# Shaping a minibinder against a bacterial DUF4325 domain-containing protein

A surface made largely of small side chains gives a binder little to hold. The site on this target, a bacterial DUF4325 domain-containing protein, mixed alanines, prolines and a few larger aliphatic residues with serines, threonines and scattered charges. The chemical problem was to cover the nonpolar parts closely while leaving the polar groups with partners or access to water.

The target sequence, possibly one domain of the full protein: MKIDISKFGTTLISRPSGKEAFLAFKSNLVNIVKSETIELDFEKISVLAPAWADEFITPLVRIYGKKVLFLNTENPSVQATLNILKKSKES

The starting binder, 89 residues long: NNLERERRLRRFLRRLRRRVRRRARRLVRARGGGRVFTADEIDEHLEILQRDVAPLIPPEFLEAALHTILVTLLAVMEEEQREAEAAAQ

Computed backbone of the complex, before any changes:
Amino acid sequence: MKIDISKFGTTLISRPSGKEAFLAFKSNLVNIVKSETIELDFEKISVLAPAWADEFITPLVRIYGKKVLFLNTENPSVQATLNILKKSKES
Amino acid sequence: NNLERERRLRRFLRRLRRRVRRRARRLVRARGGGRVFTADEIDEHLEILQRDVAPLIPPEFLEAALHTILVTLLAVMEEEQREAEAAAQ
């Protein structure tokens, strides 16, 4: 399943908007088999901040683990944010 | 004129980056510089920096400014972590 993250906006900064995006997305999870991969596509994202990502990406990764794949992450804010989430888990 | 707009944007971002970097270093060092900050702590730092420079941001450059502030903050945090690691060796 490929998810265009820009459907939630291109400037993804605040924790409340990330929580709303995840709740809106969660209704679609009913149709996903647990073994199916989830591809998150960041191609059109201008800004991604850790608070937004923590509300959307963190719970998704908690549910699906290695099945969550990150596509088109060349944007510096996206790279840095994903790295911060990774470091937070390790500490 | 699109070319003139691009020149103004580049100058603005260069000045913004310099100002944000100085303030971010002070903020990060005051909060325990070499450690890993949580997403909530980073959000708090981002809000402080945004408020500090908000009067300087032309509305047409808002998205580029937000990107620059965030990337600069995260770069400063990484730099401080590297310096702390080097000092421990």

All structures and binding outcomes described here were computed, and none was measured.

The starting binder met the target mainly through its second and third helices. Each candidate carried one mutation and was compared with the current lead, the best design up to that point.

## Ile42Leu

Relative to the starting design, Ile42Leu was predicted to strongly disfavor complex formation. In the binder's second helix, Ile42 had rested against target Pro50 and Ile84, but the leucine variant could not be placed reliably on the target. Leucine has the same volume as isoleucine and branches one carbon farther from the backbone, so shape probably mattered here.

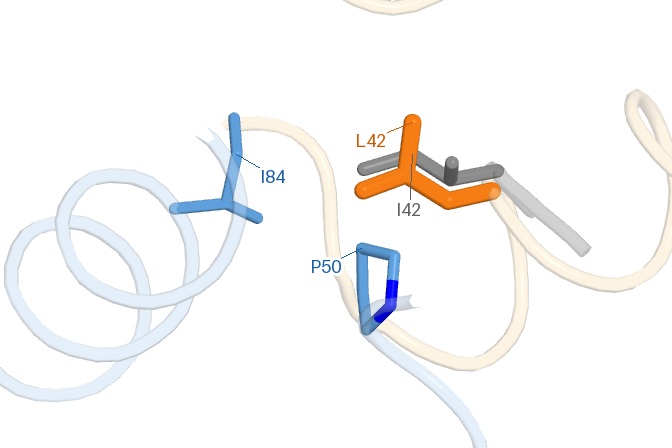
Ile42Leu beside target Pro50 and Ile84, with the old side chain in gray, the new one in orange and target residues in blue. Throughout, dashed lines are the polar contacts of just the one model drawn; some don't hold up in repeat predictions, and the text doesn't count them.

## Phe37Pro

Phe37Pro, in a binder loop, strengthened predicted binding. Phenylalanine had made no consistent contact with the target, whereas proline grazed target Ile84. So light a touch may not explain the gain, and proline's ring may also have stiffened the loop leading into the second helix. This candidate became the current lead.

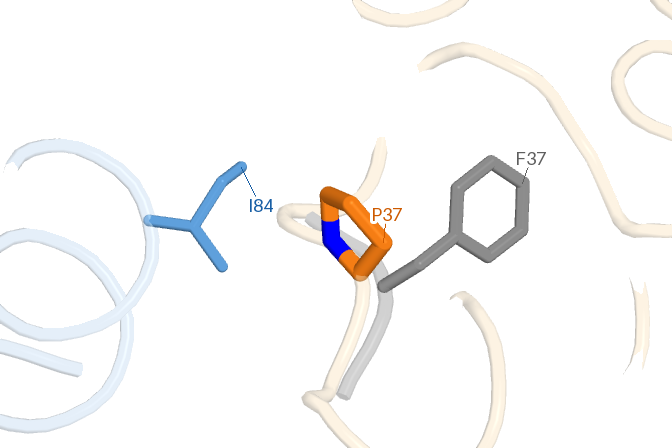
Phe37Pro shown with target Ile84.

## Ile42Phe

The predicted change in binding for Ile42Phe was a large decrease. Isoleucine's packing against target Pro50 and Ile84 gave way to a complex with no dependable arrangement. A rigid aromatic ring was plausibly too bulky for this space, however hydrophobic it was.

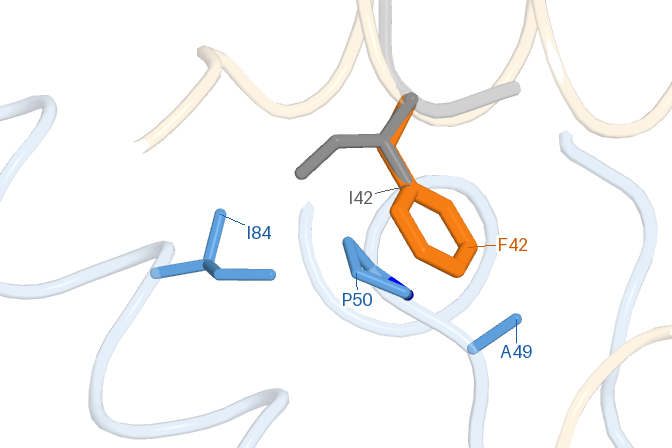
Ile42Phe near target Ala49, Pro50 and Ile84.

## Asp40Asn

Compared with the current lead, Asp40Asn seemed to disfavor the modelled complex. Asp40, in the binder's second helix, had formed a salt bridge with target Arg15, and the neutral amide made a hydrogen bond to it instead. That exchange may have contributed, although it did not establish that the charge itself was required.

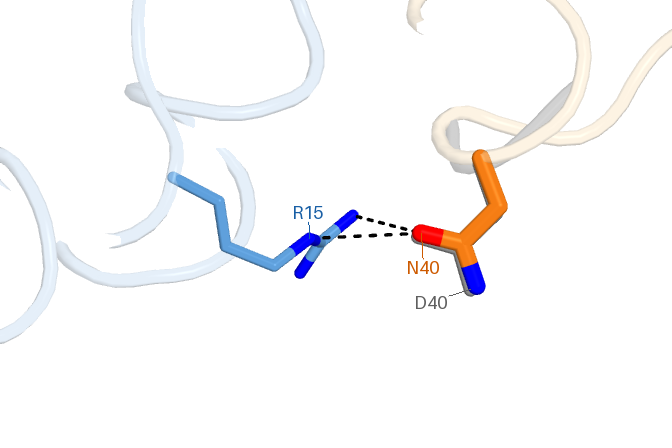
Asp40Asn shown with target Arg15.

## Ile42Val

Ile42Val, in the binder's second helix, tightened computed binding. Valine kept the contact with target Pro50 and gave up the one with target Ile84, against which binder Pro37 now packed. Valine shares isoleucine's branch at the beta carbon but is one carbon smaller. Taken with the leucine and phenylalanine results, this suggested a preference for a compact, beta-branched side chain. Val42 joined Pro37 in the current lead.

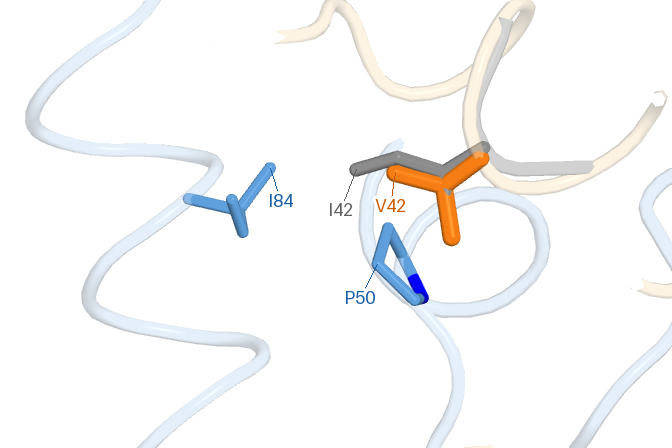
Ile42Val beside target Pro50 and Ile84.

## Val71Glu

For Val71Glu, the prediction was a decrease in binding. Val71, in the binder's third helix, had sat against target Pro76 and Ser77. Glutamate only brushed target Val47, and the binder shifted on the site.

Binder Val36 gained contact with target Ile84, and binder His67 with target Ser46 and Val47. However, binder Glu63 lost its hydrogen bonds to target Thr10 and Ser46, and binder Leu66 left target Ile13. A longer, charged side chain apparently could not occupy valine's place.

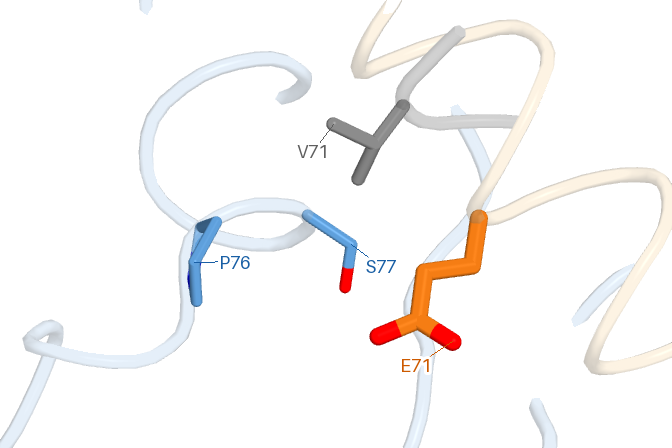
Val71Glu near target Pro76 and Ser77.

## Glu63Leu

Against the current lead, Glu63Leu was predicted to make complex formation much less favorable. From the binder's third helix, Glu63 had hydrogen-bonded to target Thr10 and Ser46. With leucine, no trustworthy binding mode emerged. A hydrocarbon side chain cannot accept hydrogen bonds, which probably made it a poor match for these polar loop residues.

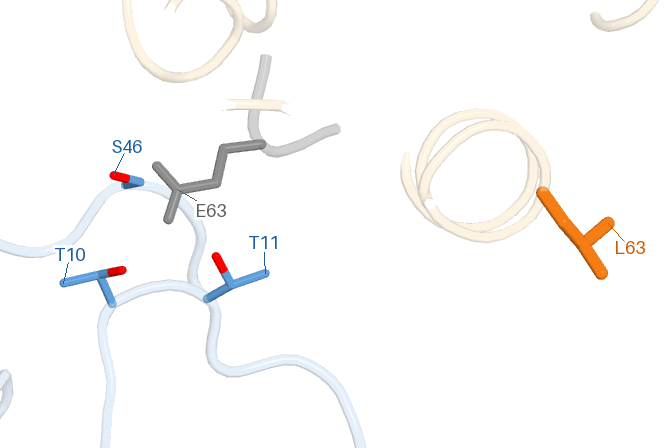
Glu63Leu laid onto the earlier design's pose, with target Thr10, Thr11 and Ser46.

## Leu70Met

Leu70Met, in the binder's third helix, greatly weakened predicted binding. Leucine had covered target Ala49, and methionine reached target Val47 and Pro50 as well. Meanwhile, binder Glu63 lost its hydrogen bond to target Ser46, and binder Leu74 lost contact with target Ile84. The longer chain may have gained its reach by disturbing its neighbors' fit, so a residue's own contacts were an incomplete guide.

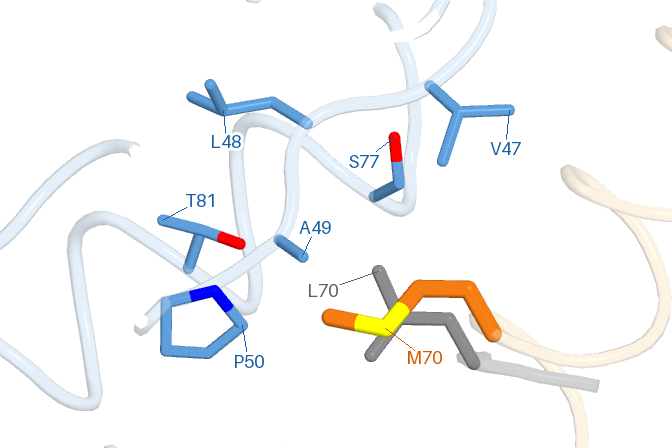
Leu70Met among target Val47, Leu48, Ala49, Pro50, Ser77 and Thr81.

## Leu74Pro

The computed effect of Leu74Pro was a large decrease in binding. Binder Leu74 had lain against target Ala80 and Ile84, and the proline variant's position on the target was uncertain. Proline lacks the backbone amide hydrogen that a helix uses for hydrogen bonding, so it probably distorted the third helix as well as removing nonpolar surface.

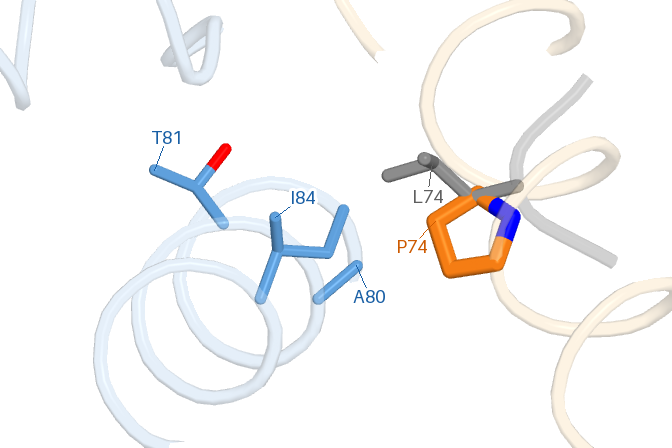
Leu74Pro beside target Ala80, Thr81 and Ile84.

## Asp43Arg

Relative to the current lead, Asp43Arg seemed to strongly disfavor the modelled complex. Asp43, in the binder's second helix, had nestled against target Ala51, while the arginine variant found no convincing placement. Both the added length and a positive charge near target Arg15 were plausible causes, and this candidate could not separate them.

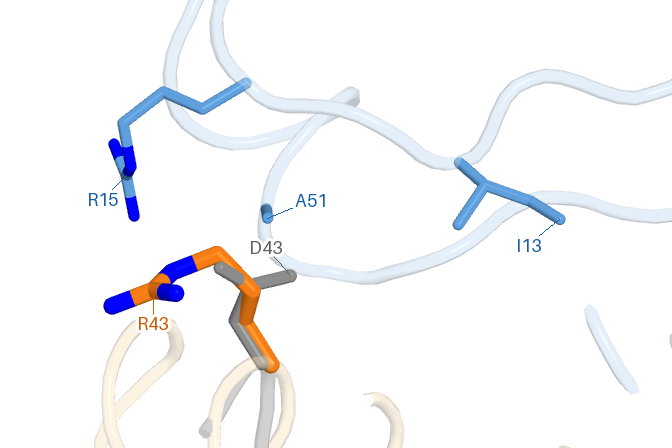
Asp43Arg near target Ile13, Arg15 and Ala51.

## Leu66Ile

Leu66Ile, in the binder's third helix, weakened predicted binding. Both isomers packed against target Ile13, but neighboring binder His67 traded its contact with target Pro76 for one with target Val47. Moving the branch toward the backbone may have altered how this turn of helix sat on the target.

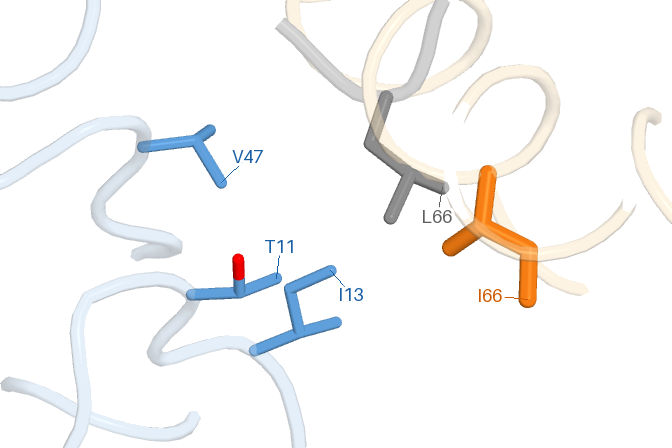
Leu66Ile beside target Thr11, Ile13 and Val47.

## Leu46Glu

For Leu46Glu, computed binding fell sharply. Leu46, in the binder's second helix, had only skimmed target Ile13 and Ala49, yet the glutamate variant had no well-defined bound position. Those faint contacts hardly explained the loss. A carboxylate may have been costly in nonpolar surroundings, or leucine may have supported the binder's own fold.

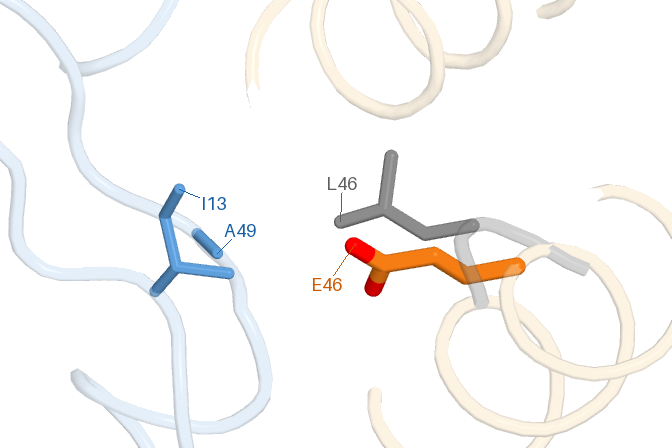
Leu46Glu near target Ile13 and Ala49.

## Leu46Gln

Leu46Gln was predicted to disfavor complex formation relative to the current lead. Like leucine, glutamine lightly touched target Ile13 and Ala49, and binder Leu70 gained contact with target Pro50. The loss was smaller than with the similarly shaped glutamate, suggesting that polarity carried a cost here and that charge added to it.

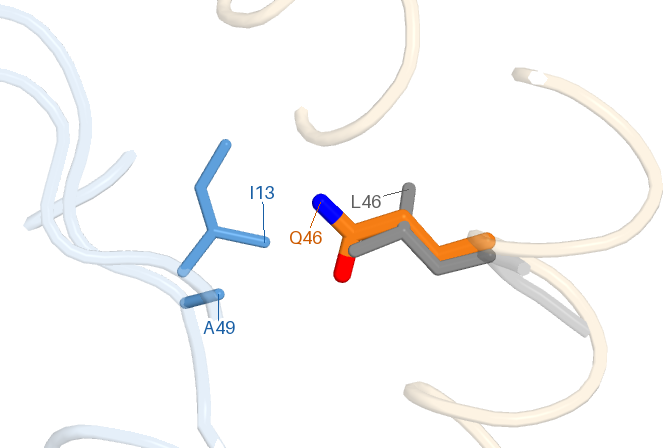
Leu46Gln near target Ile13 and Ala49.

## Val71Phe

Val71Phe, in the binder's third helix, greatly weakened modelled binding. The ring still met target Pro76 and Ser77, and binder His67 gained contact with target Val47, but binder Glu63 lost its hydrogen bond to target Thr10. Both larger replacements for Val71 had disturbed Glu63, which suggested that a small side chain let the helix seat closely.

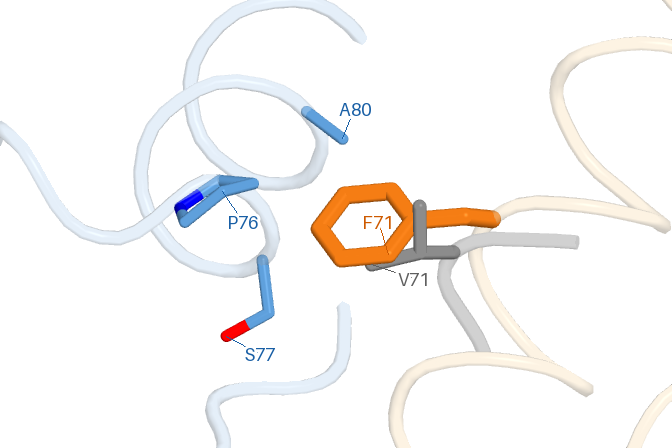
Val71Phe beside target Pro76, Ser77 and Ala80.

## His67Asn

For His67Asn, predicted binding showed essentially no change. In the binder's third helix, histidine had packed against target Pro76 and hydrogen-bonded to the backbone of target Ser46. Asparagine kept that bond and replaced the packing with hydrogen bonds to target Asn75 and Ser77.

Binder Glu63, Leu66 and Leu70 also gained packing against target Ser46, Val47 and Pro50, respectively. The new interactions may only have repaid the lost packing and the cost of removing water from polar groups. The current lead kept histidine.

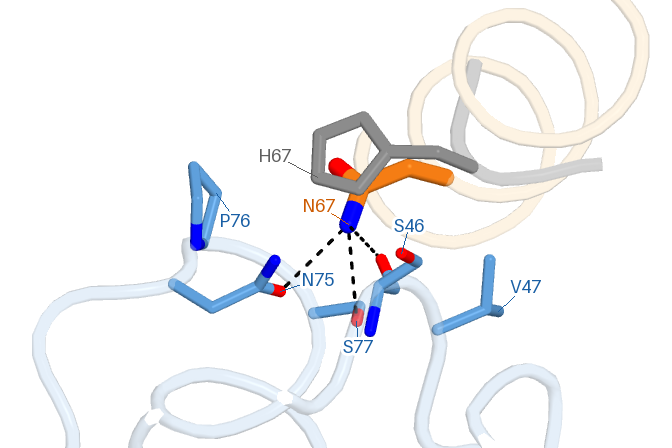
His67Asn among target Ser46, Val47, Asn75, Pro76 and Ser77.

## Asp40Ala

Compared with the current lead, Asp40Ala was computed to strongly disfavor complex formation. The salt bridge to target Arg15 was reduced to a glancing contact. Alanine cost more than asparagine had, possibly because it left no polar side-chain group near the arginine.

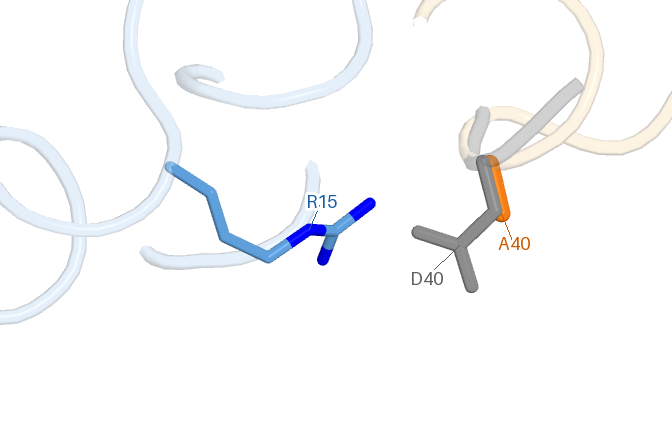
Asp40Ala shown with target Arg15.

## Val36Thr

Val36Thr, in the loop before the binder's second helix, left predicted binding about as it was. Both residues leaned on target Lys87. Threonine has nearly the shape of valine, and its hydroxyl was apparently tolerated beside the flexible lysine. Valine stayed in the current lead.

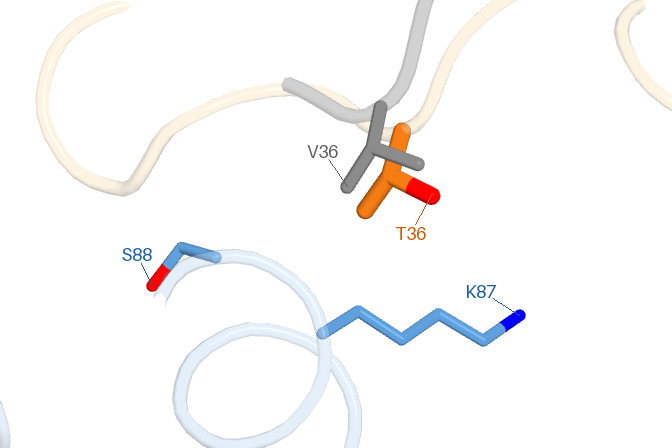
Val36Thr beside target Lys87 and Ser88.

## Leu74Ile

The predicted change in binding for Leu74Ile was a large increase. From the binder's third helix, isoleucine preserved leucine's contacts with target Ala80 and Ile84 and also reached target Pro50. A turn farther along, binder Glu78 gained a hydrogen bond to target Asn83. The different branching probably fitted this nonpolar patch better, without the disruption expected from proline. Ile74 was carried forward with Pro37 and Val42.

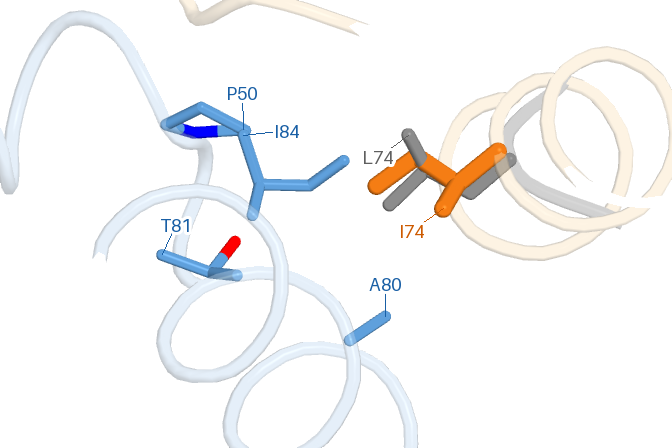
Leu74Ile among target Pro50, Ala80, Thr81 and Ile84.

## Asp40Gln

Relative to the current lead, Asp40Gln seemed to leave modelled complex formation largely unaffected. Glutamine made only faint contact with target Arg15 in place of the salt bridge, while binder Glu63 gained packing against target Ser46. The salt bridge thus appeared dispensable, at least in this design. The contacts did not explain why glutamine was tolerated when asparagine, tested in an earlier lead, was not. Asp40 was retained.

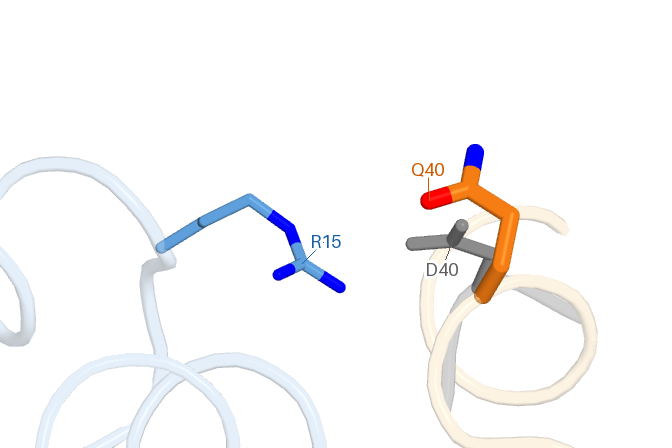
Asp40Gln shown with target Arg15.

## The final design: Phe37Pro, Ile42Val and Leu74Ile

The best design combined Phe37Pro, Ile42Val and Leu74Ile. It was predicted to bind far better than the start, and its interface was modelled with confidence.

Its sequence: NNLERERRLRRFLRRLRRRVRRRARRLVRARGGGRVPTADEVDEHLEILQRDVAPLIPPEFLEAALHTILVTLIAVMEEEQREAEAAAQ

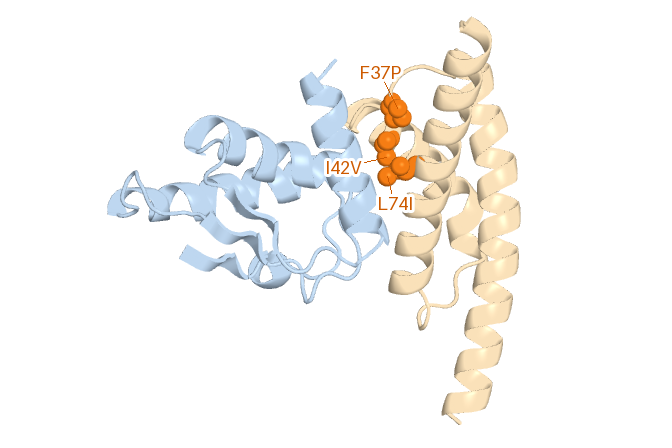
The whole final complex, with the target in pale blue, the binder in pale orange and the side chains that differ from the start as orange spheres.

## What this target wants from a binder

The predictions favored closely fitted aliphatic side chains around target Pro50, Ala80 and Ile84. On the binder, that meant beta-branched valine at 42 and isoleucine at 74, supported by a loop proline at 37 and by Ala39 against target Pro50 and Asp54. Among the residues compared, they also favored leucine at binder positions 46, 66 and 70, near target Ile13 and Ala49, and a small valine at binder position 71 against target Pro76 and Ser77.

At the binder's polar positions, the predictions favored glutamate at 63 for target Thr10 and Ser46, aspartate over arginine at 43, and aspartate or glutamine at 40 near target Arg15. Binder position 67 accepted histidine or asparagine, and 36 accepted valine or threonine.

The binder changes predicted to be worth avoiding were aromatic bulk at 42 or 71, methionine at 70, polar residues at 46, glutamate at 71, leucine at 63, alanine or asparagine at 40, and a helix proline at 74. Even exchanges between leucine and isoleucine moved predicted binding in either direction, so each nonpolar position appeared to need a particular shape as well as hydrophobicity.